# Tuning a minibinder against prefoldin subunit 3

The starting design is a 65-residue minibinder that lays two helices and a strand against a fungal prefoldin subunit 3. Every structure and outcome here comes from computation, not from experiment.

Target sequence: MIAKYQFMEQNLQRRVVGLKEKLPDIRKTLETVRFLKSRTPESDAIETTFELNDTLYAKAEIPPTDEVYLWLGANVMLSYPIGEAETLLDSKLQAAKQSLSNCEEDLDFLREQVTTMEVAVARVYNWDVVQKRKDKEDEDKAKGKGAEGSSGS

Starting binder: SRFPEALLVFGAAALGPGGILDLRIARKPPARHLSRAEVYREAREALREPASFFPDLEVRMRVED

A model of the two together, with the target as the first chain:
Amino acid sequence: MIAKYQFMEQNLQRRVVGLKEKLPDIRKTLETVRFLKSRTPESDAIETTFELNDTLYAKAEIPPTDEVYLWLGANVMLSYPIGEAETLLDSKLQAAKQSLSNCEEDLDFLREQVTTMEVAVARVYNWDVVQKRKDKEDEDKAKGKGAEGSSGS
Amino acid sequence: SRFPEALLVFGAAALGPGGILDLRIARKPPARHLSRAEVYREAREALREPASFFPDLEVRMRVED
């Protein structure tokens, strides 16, 4: 039972890592589309600034546009009207956020189940150890053996 | 390395295949003493790997003095 839950936990953890890596990309693309949508076709070119590293910025000028290109996979970018692009990306973002939330809830449940089982096993083991020490102490008292000192460690 | 990727995602989305992304490279205040050659080299290195994912996007750089 514990091994089955630990396998499920590992699979969910991998999904969580993948979603956490993908979500920022979707979010940034959506922010880009929303920013471009907020500009009218008559607006001046937009200057935007990105950090490249600890020492440099890059400034880009982007002309206003009513279409954006989205990466769909398979090395193909397709042009979408900005409104449709925003709707598509928002839908993908919400689906990814929901999947992440579901995975994290399932992980919390699985971790609680594993912890409960591990605590139960540890309690049985600790009871057994305590009982064995108690039996040895009773045997030692009956035979007159001295207490065996032990250093802390 | 997410910042350079975000820039190229933005450029590719806005300009599309065959687009030209003109960048003005500026020094952050602590690095104002970097030479133009050093700035250009660092910018090329920061963009090298991310740009390989957008081969149809032409990236041009100019160092801002």

The binder's first strand pairs with a target strand, its Arg24 and Ala26 making backbone hydrogen bonds to the target's Lys59 and Tyr57. Just beyond, binder Lys28 lies along the target's Asp54–Thr55 loop and forms a salt bridge with Glu51. The first helix sets Phe10 among the target's Thr32, Phe35, Leu36, Thr48, Phe50 and Ile62, while the second brings Val39 and Leu47 to the target's Leu56 and Leu52.

## Step 1: A31G + V39F

With A31G + V39F, predicted affinity falls. Binder Ala31, in a loop, rests against target Thr55, and Val39 meets target Leu56. The variant has no reliable pose, so its contacts are unknown. Glycine may loosen the loop, or phenylalanine may be too large for the valine's space.

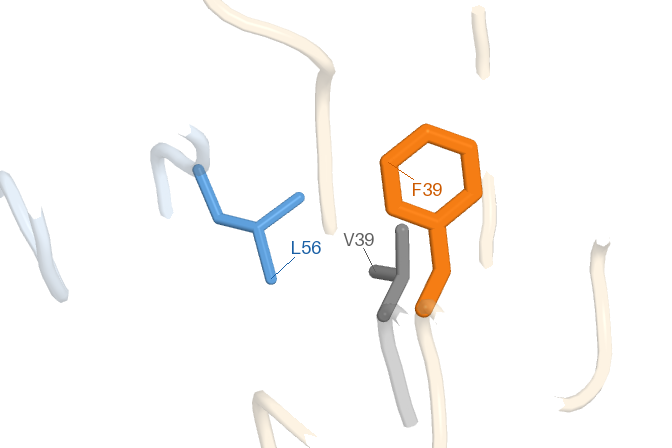
V39F beside target Leu56, with the old side chain in gray, the new one in orange and target residues in blue. Dashes in these pictures mark polar contacts in a single prediction; the description keeps to bonds found in a majority of the models.

## Step 2: F10N + K28Q

The modelled interaction gets weaker with F10N + K28Q, and the binder cannot be placed with confidence. Asparagine puts a small polar group in Phe10's largely hydrophobic site. Glutamine can keep the backbone hydrogen bond from binder position 28 to target Thr55, but lacks the charge for a salt bridge with Glu51. Either could be responsible.

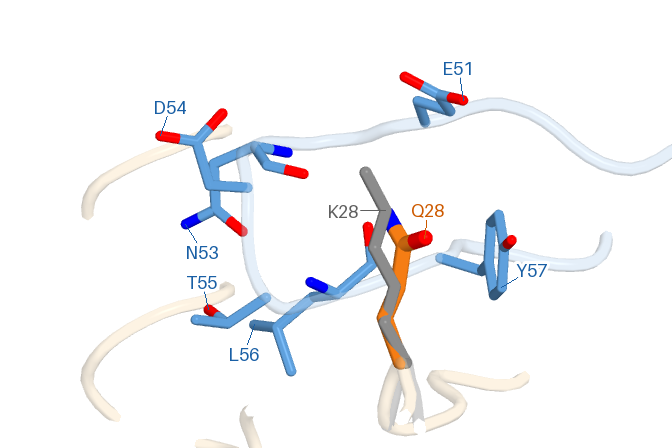
K28Q, laid onto the earlier pose, with target Glu51 and Asn53 through Tyr57.

## Step 3: F3L + L34Q

F3L + L34Q leaves predicted affinity about level, so the starting design remains the running best. Leucine at binder position 3 leans on target Glu51 as phenylalanine did, suggesting that this contact needs no aromatic ring. Loop residue 34 only grazes the target before and after. Elsewhere, binder Pro17 reaches Met77 and Glu42 gains a hydrogen bond to Asn53, while Ala6 leaves the target's Phe50.

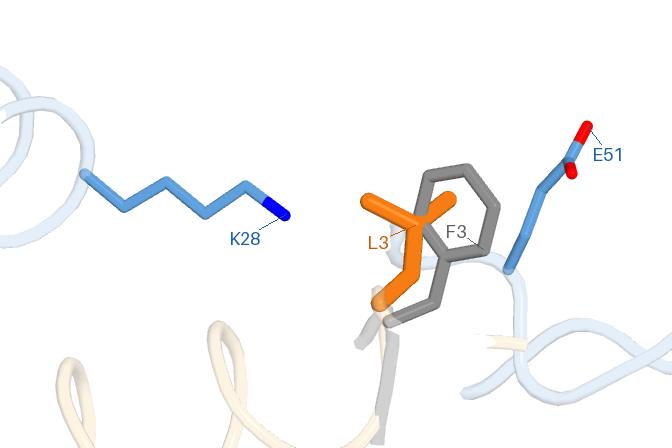
F3L with target Lys28 and Glu51.

## Step 4: R2Y

R2Y makes no real difference to the modelled interaction and is not kept. Binder Arg2 only brushes target Lys28, and tyrosine finds no lasting partner. In this pose, the side chain appears to contribute little.

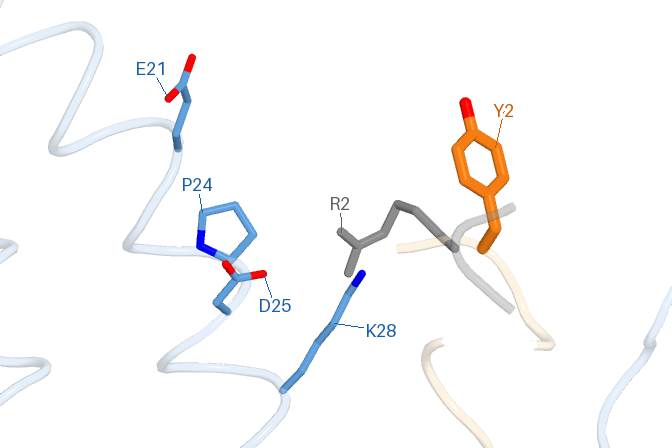
R2Y near target Glu21, Pro24, Asp25 and Lys28.

## Step 5: F10M + V39F

F10M + V39F is predicted to bind worse, with no trustworthy pose. Methionine keeps binder position 10 hydrophobic, although it replaces a flat ring with a flexible chain. V39F has now appeared in two weaker variants, which makes crowding at target Leu56 a reasonable suspicion, but neither tests it alone.

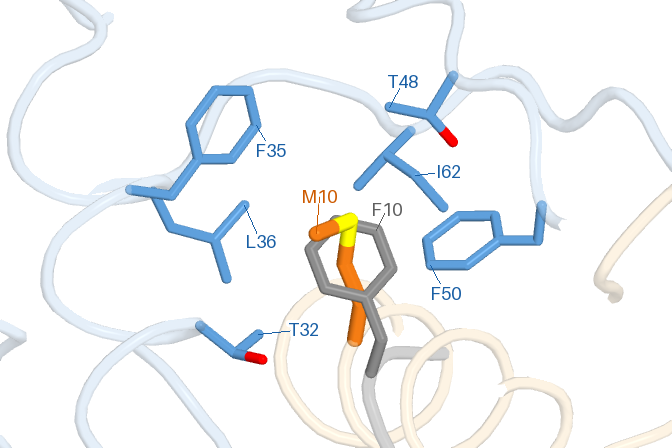
F10M among target Thr32, Phe35, Leu36, Thr48, Phe50 and Ile62.

## Step 6: A14L + R24P

Predicted affinity falls sharply with A14L + R24P, and no dependable pose emerges. Binder Ala14 fits against target Leu36 and Ile62, where leucine may lack room. Arg24 pairs with target Lys59 through its backbone. Proline has no amide hydrogen to donate and fits poorly within a regular strand, so it could also disrupt that pairing.

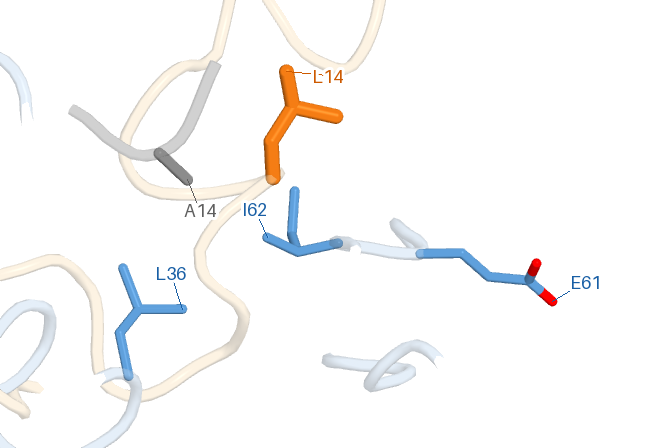
A14L, laid onto the earlier pose, with target Leu36, Glu61 and Ile62.

## Step 7: F3K + F10H

The modelled interaction holds roughly steady with F3K + F10H, and the running best is unchanged. Binder Lys3 keeps the contact with target Glu51 and adds a salt bridge. His10 retains only Thr32 and Phe35 from the phenylalanine's neighbours, and binder Ala6 loses target Phe50.

The salt bridge may offset the lost packing, or neither may matter much. Phenylalanine is evidently not essential at position 10, which cautions against blaming steps 2 and 5 on its removal alone.

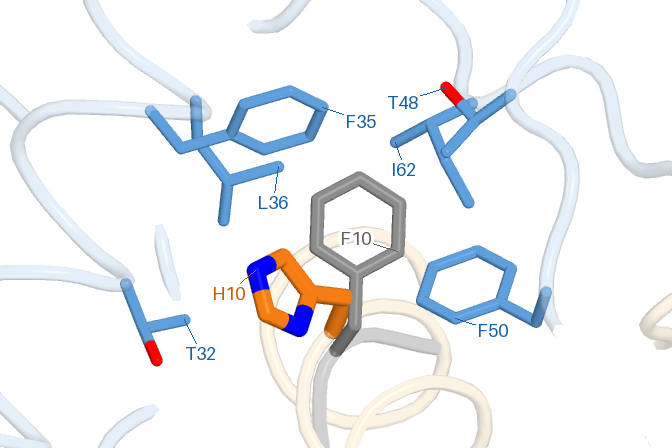
F10H among target Thr32, Phe35, Leu36, Thr48, Phe50 and Ile62.

## Step 8: L23P + A43L

L23P + A43L is predicted to bind much worse, and its placement is uncertain. Binder Leu23 sits in the pairing strand against target Ala60, and proline could distort that strand. Ala43, on the second helix, lies just within reach of target Leu52 and Leu56, where a larger residue might collide. Like step 6, this combines a strand proline with an enlarged alanine, and their effects cannot be separated.

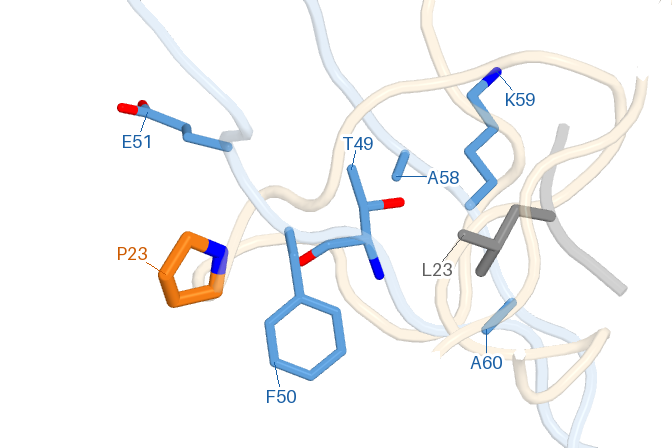
L23P, laid onto the earlier pose, with target Thr49 through Glu51 and Ala58 through Ala60.

## Step 9: R24Q

With R24Q alone, predicted affinity rises, giving a new running best. Binder Gln24 preserves the backbone hydrogen bond to target Lys59 but gives up arginine's side-chain contact with it. A plausible explanation is that a neutral residue removes the repulsion between neighbouring positive charges while, unlike proline, still suiting the strand.

The pose also shifts. Binder Glu5 now meets target Phe50, Leu8 meets Thr32, and Leu7 moves from Phe50 to Met77. Phe10 leaves Thr32 and Phe35. The gain could partly reflect this reseating of the first helix.

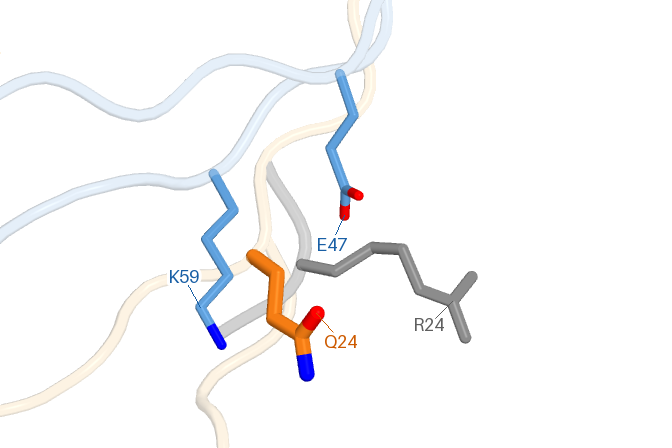
R24Q with target Glu47 and Lys59.

## Step 10: E5L + A26T

Added to the R24Q design, E5L + A26T leaves predicted binding essentially unchanged and is not kept. Binder Leu5 touches target Lys28 and Phe50 just as glutamate did, so these contacts seem not to require a charge. Thr26 keeps the backbone bond to target Tyr57 but loses alanine's packing against it. Binder Pro17 also parts from Pro63, and Glu64 loses its salt bridge to Lys59.

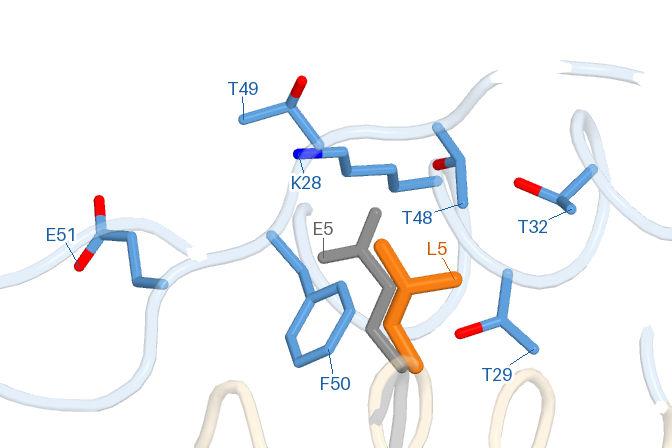
E5L with target Lys28, Thr29, Thr32 and Thr48 through Glu51.

## Step 11: F10L + L21I

F10L + L21I has little effect on predicted affinity, and the running best stands. In the shifted pose, binder position 10 has no consistent target contact as either phenylalanine or leucine. Ile21 settles against target Ala60, which leucine only skimmed, and binder Val9 reaches Thr48. These additions bring no clear benefit.

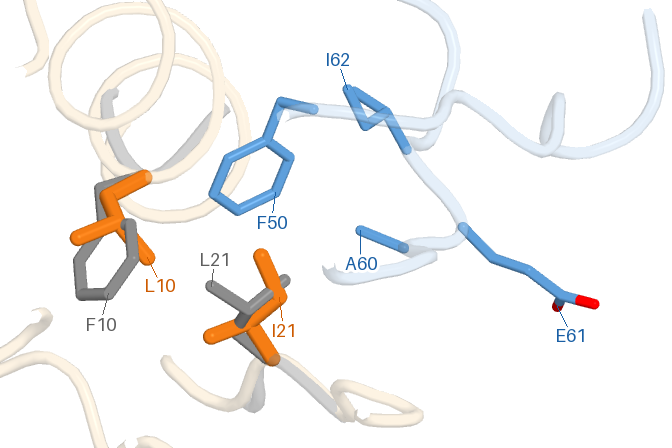
L21I and F10L with target Phe50, Ala60, Glu61 and Ile62.

## Step 12: L7H + L15Q

The modelled interaction gets much stronger with L7H + L15Q, which becomes the running best. Both substitutions lie in the first helix. Binder Leu15 rested against target Glu67, Val68 and Tyr69. Glutamine stays against Glu67 and Tyr69 and adds hydrogen bonds to Thr65 and the Glu67 backbone, using polar groups that leucine cannot engage. His7 keeps Leu7's contact with target Met77, though here it loses Trp71.

At the binder's N-terminus, Arg2 gains a backbone hydrogen bond to target Lys28, and Phe3 meets Glu51 and Leu52. The Pro17–Pro63 contact, Ala26's packing against Tyr57 and the Glu64–Lys59 salt bridge drop away. Gln15's bonds are an appealing explanation, but the gain belongs to the pair.

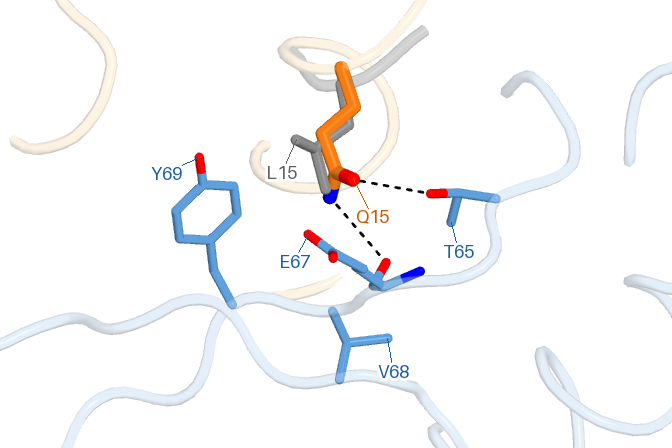
L15Q with target Thr65, Glu67, Val68 and Tyr69.

## Step 13: D22N + E49V

D22N + E49V is predicted to bind better, and both substitutions join the running best. On the binder's second helix, Glu49 scarcely reached target Trp71, whereas valine sits against it. A hydrophobic side chain is a likelier match for the indole ring than a carboxylate.

Strand residue 22 remains peripheral, with asparagine faintly touching target Lys59, Ala60 and Glu61. Removing two negative charges may also matter, and neither substitution is tested separately.

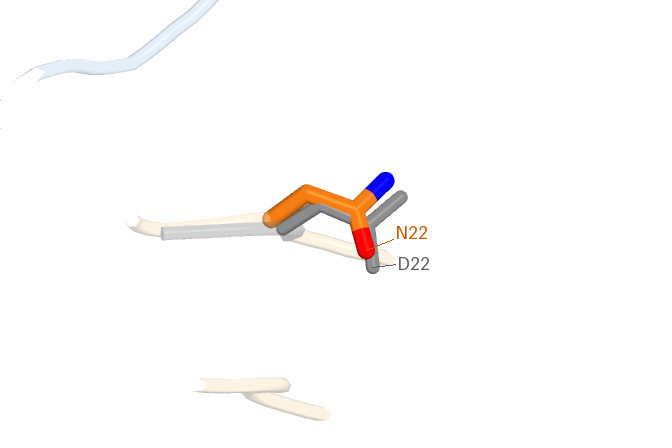
D22N, with no target residue close enough to be drawn.

## Step 14: G11Y

G11Y makes the modelled interaction much weaker. Binder Gly11, in the first helix, lies at the edge of target Tyr69, yet the new tyrosine makes no stable target contact. Binder Phe3 loses target Leu52, and Pro4 loses Lys28 and Thr29, although Glu64 regains its salt bridge to Lys59. The pattern suggests that the bulky ring disturbs how the helix sits, with consequences as far away as the N-terminus.

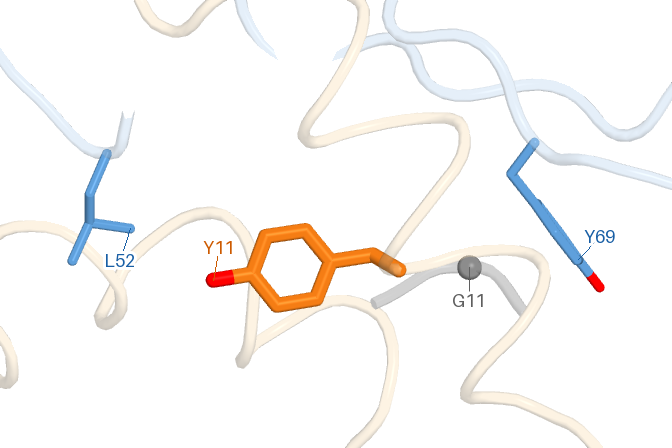
G11Y with target Leu52 and Tyr69.

## Step 15: L8A + F53L

Predicted affinity drops steeply with L8A + F53L. Binder Leu8 lies against Thr29, Thr32 and Val33 on the target's helix, while alanine only grazes Thr32 and Tyr69. Binder Phe53 covers target Trp71, Asn75 and Met77, and leucine no longer reaches Asn75.

Binder Pro4, Glu5 and Ala12 also lose contacts, while Val9 gains target Ile62 and Gln15 bonds to Tyr69. Shrinking two hydrophobic side chains probably leaves the interface underfilled, with Leu8's contacts changing more visibly.

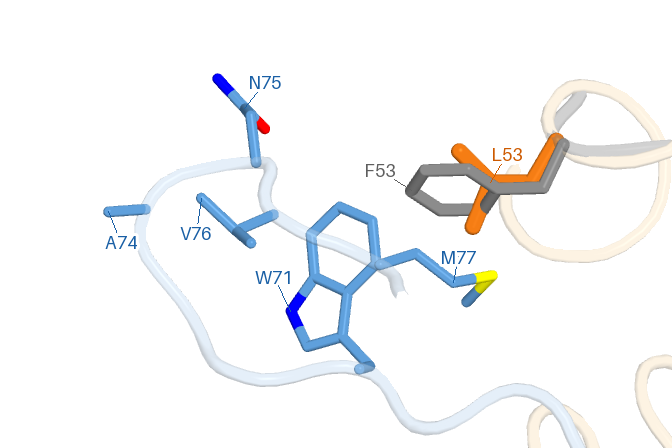
F53L with target Trp71, Ala74, Asn75, Val76 and Met77.

## Step 16: S1F + N22Y

S1F + N22Y is predicted to bind far worse. Binder Phe1 rests on target Trp71, which serine hardly reached, and Tyr22 stays as marginal as asparagine. Binder Pro4 loses target Thr29. These modest contact changes do not explain so large a decline.

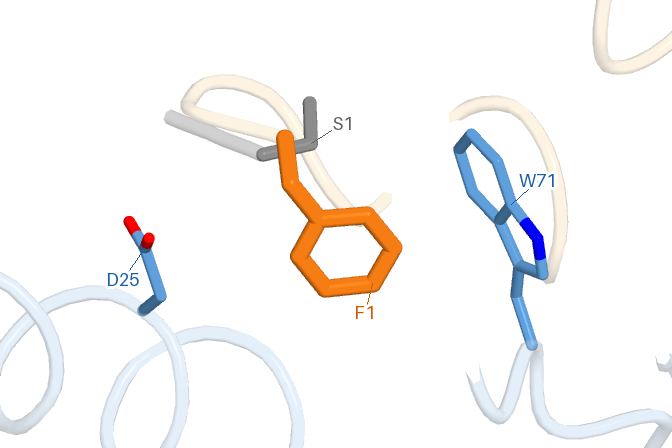
S1F with target Asp25 and Trp71.

## What this target wants from a binder

The best design comes from step 13 and carries L7H + L15Q + D22N + R24Q + E49V. It is predicted to bind far better than the start, with a confidently modelled interface.

Final binder: SRFPEAHLVFGAAAQGPGGILNLQIARKPPARHLSRAEVYREAREALRVPASFFPDLEVRMRVED

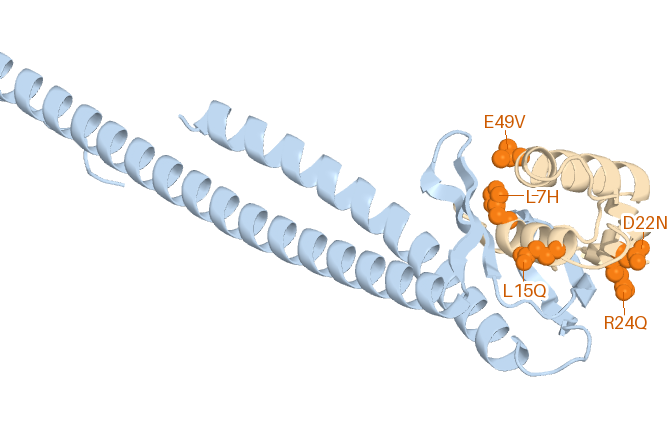
The final complex, with the target in pale blue, the binder in pale orange and side chains that differ from the start as orange spheres.

The predictions favor a binder strand that pairs with target Tyr57 and Lys59 through positions 26 and 24. Neutral glutamine does better than arginine opposite Lys59, the only gain traced to a single substitution. Binder Lys28 continues the pairing at Thr55 and supplies a positive charge for Glu51.

They also favor well-fitted hydrophobic side chains: binder Leu8 against the target's helix, Val49 and Phe53 around Trp71, and Ile25, Val39 and Leu47 over Leu52 and Leu56. His7 sits by target Trp71 and Met77 in the final model, while the polar edge at Thr65 and Glu67 suits a hydrogen-bonding residue such as Gln15. Position 10, despite its initial prominence, makes no steady contact in the final pose.

The clearest thing to avoid is a bulky ring at binder position 11. Paired substitutions also argue, less directly, against proline in the pairing strand, larger residues at 14, 39 and 43, smaller ones at 8 and 53, and aromatics at 1 and 22.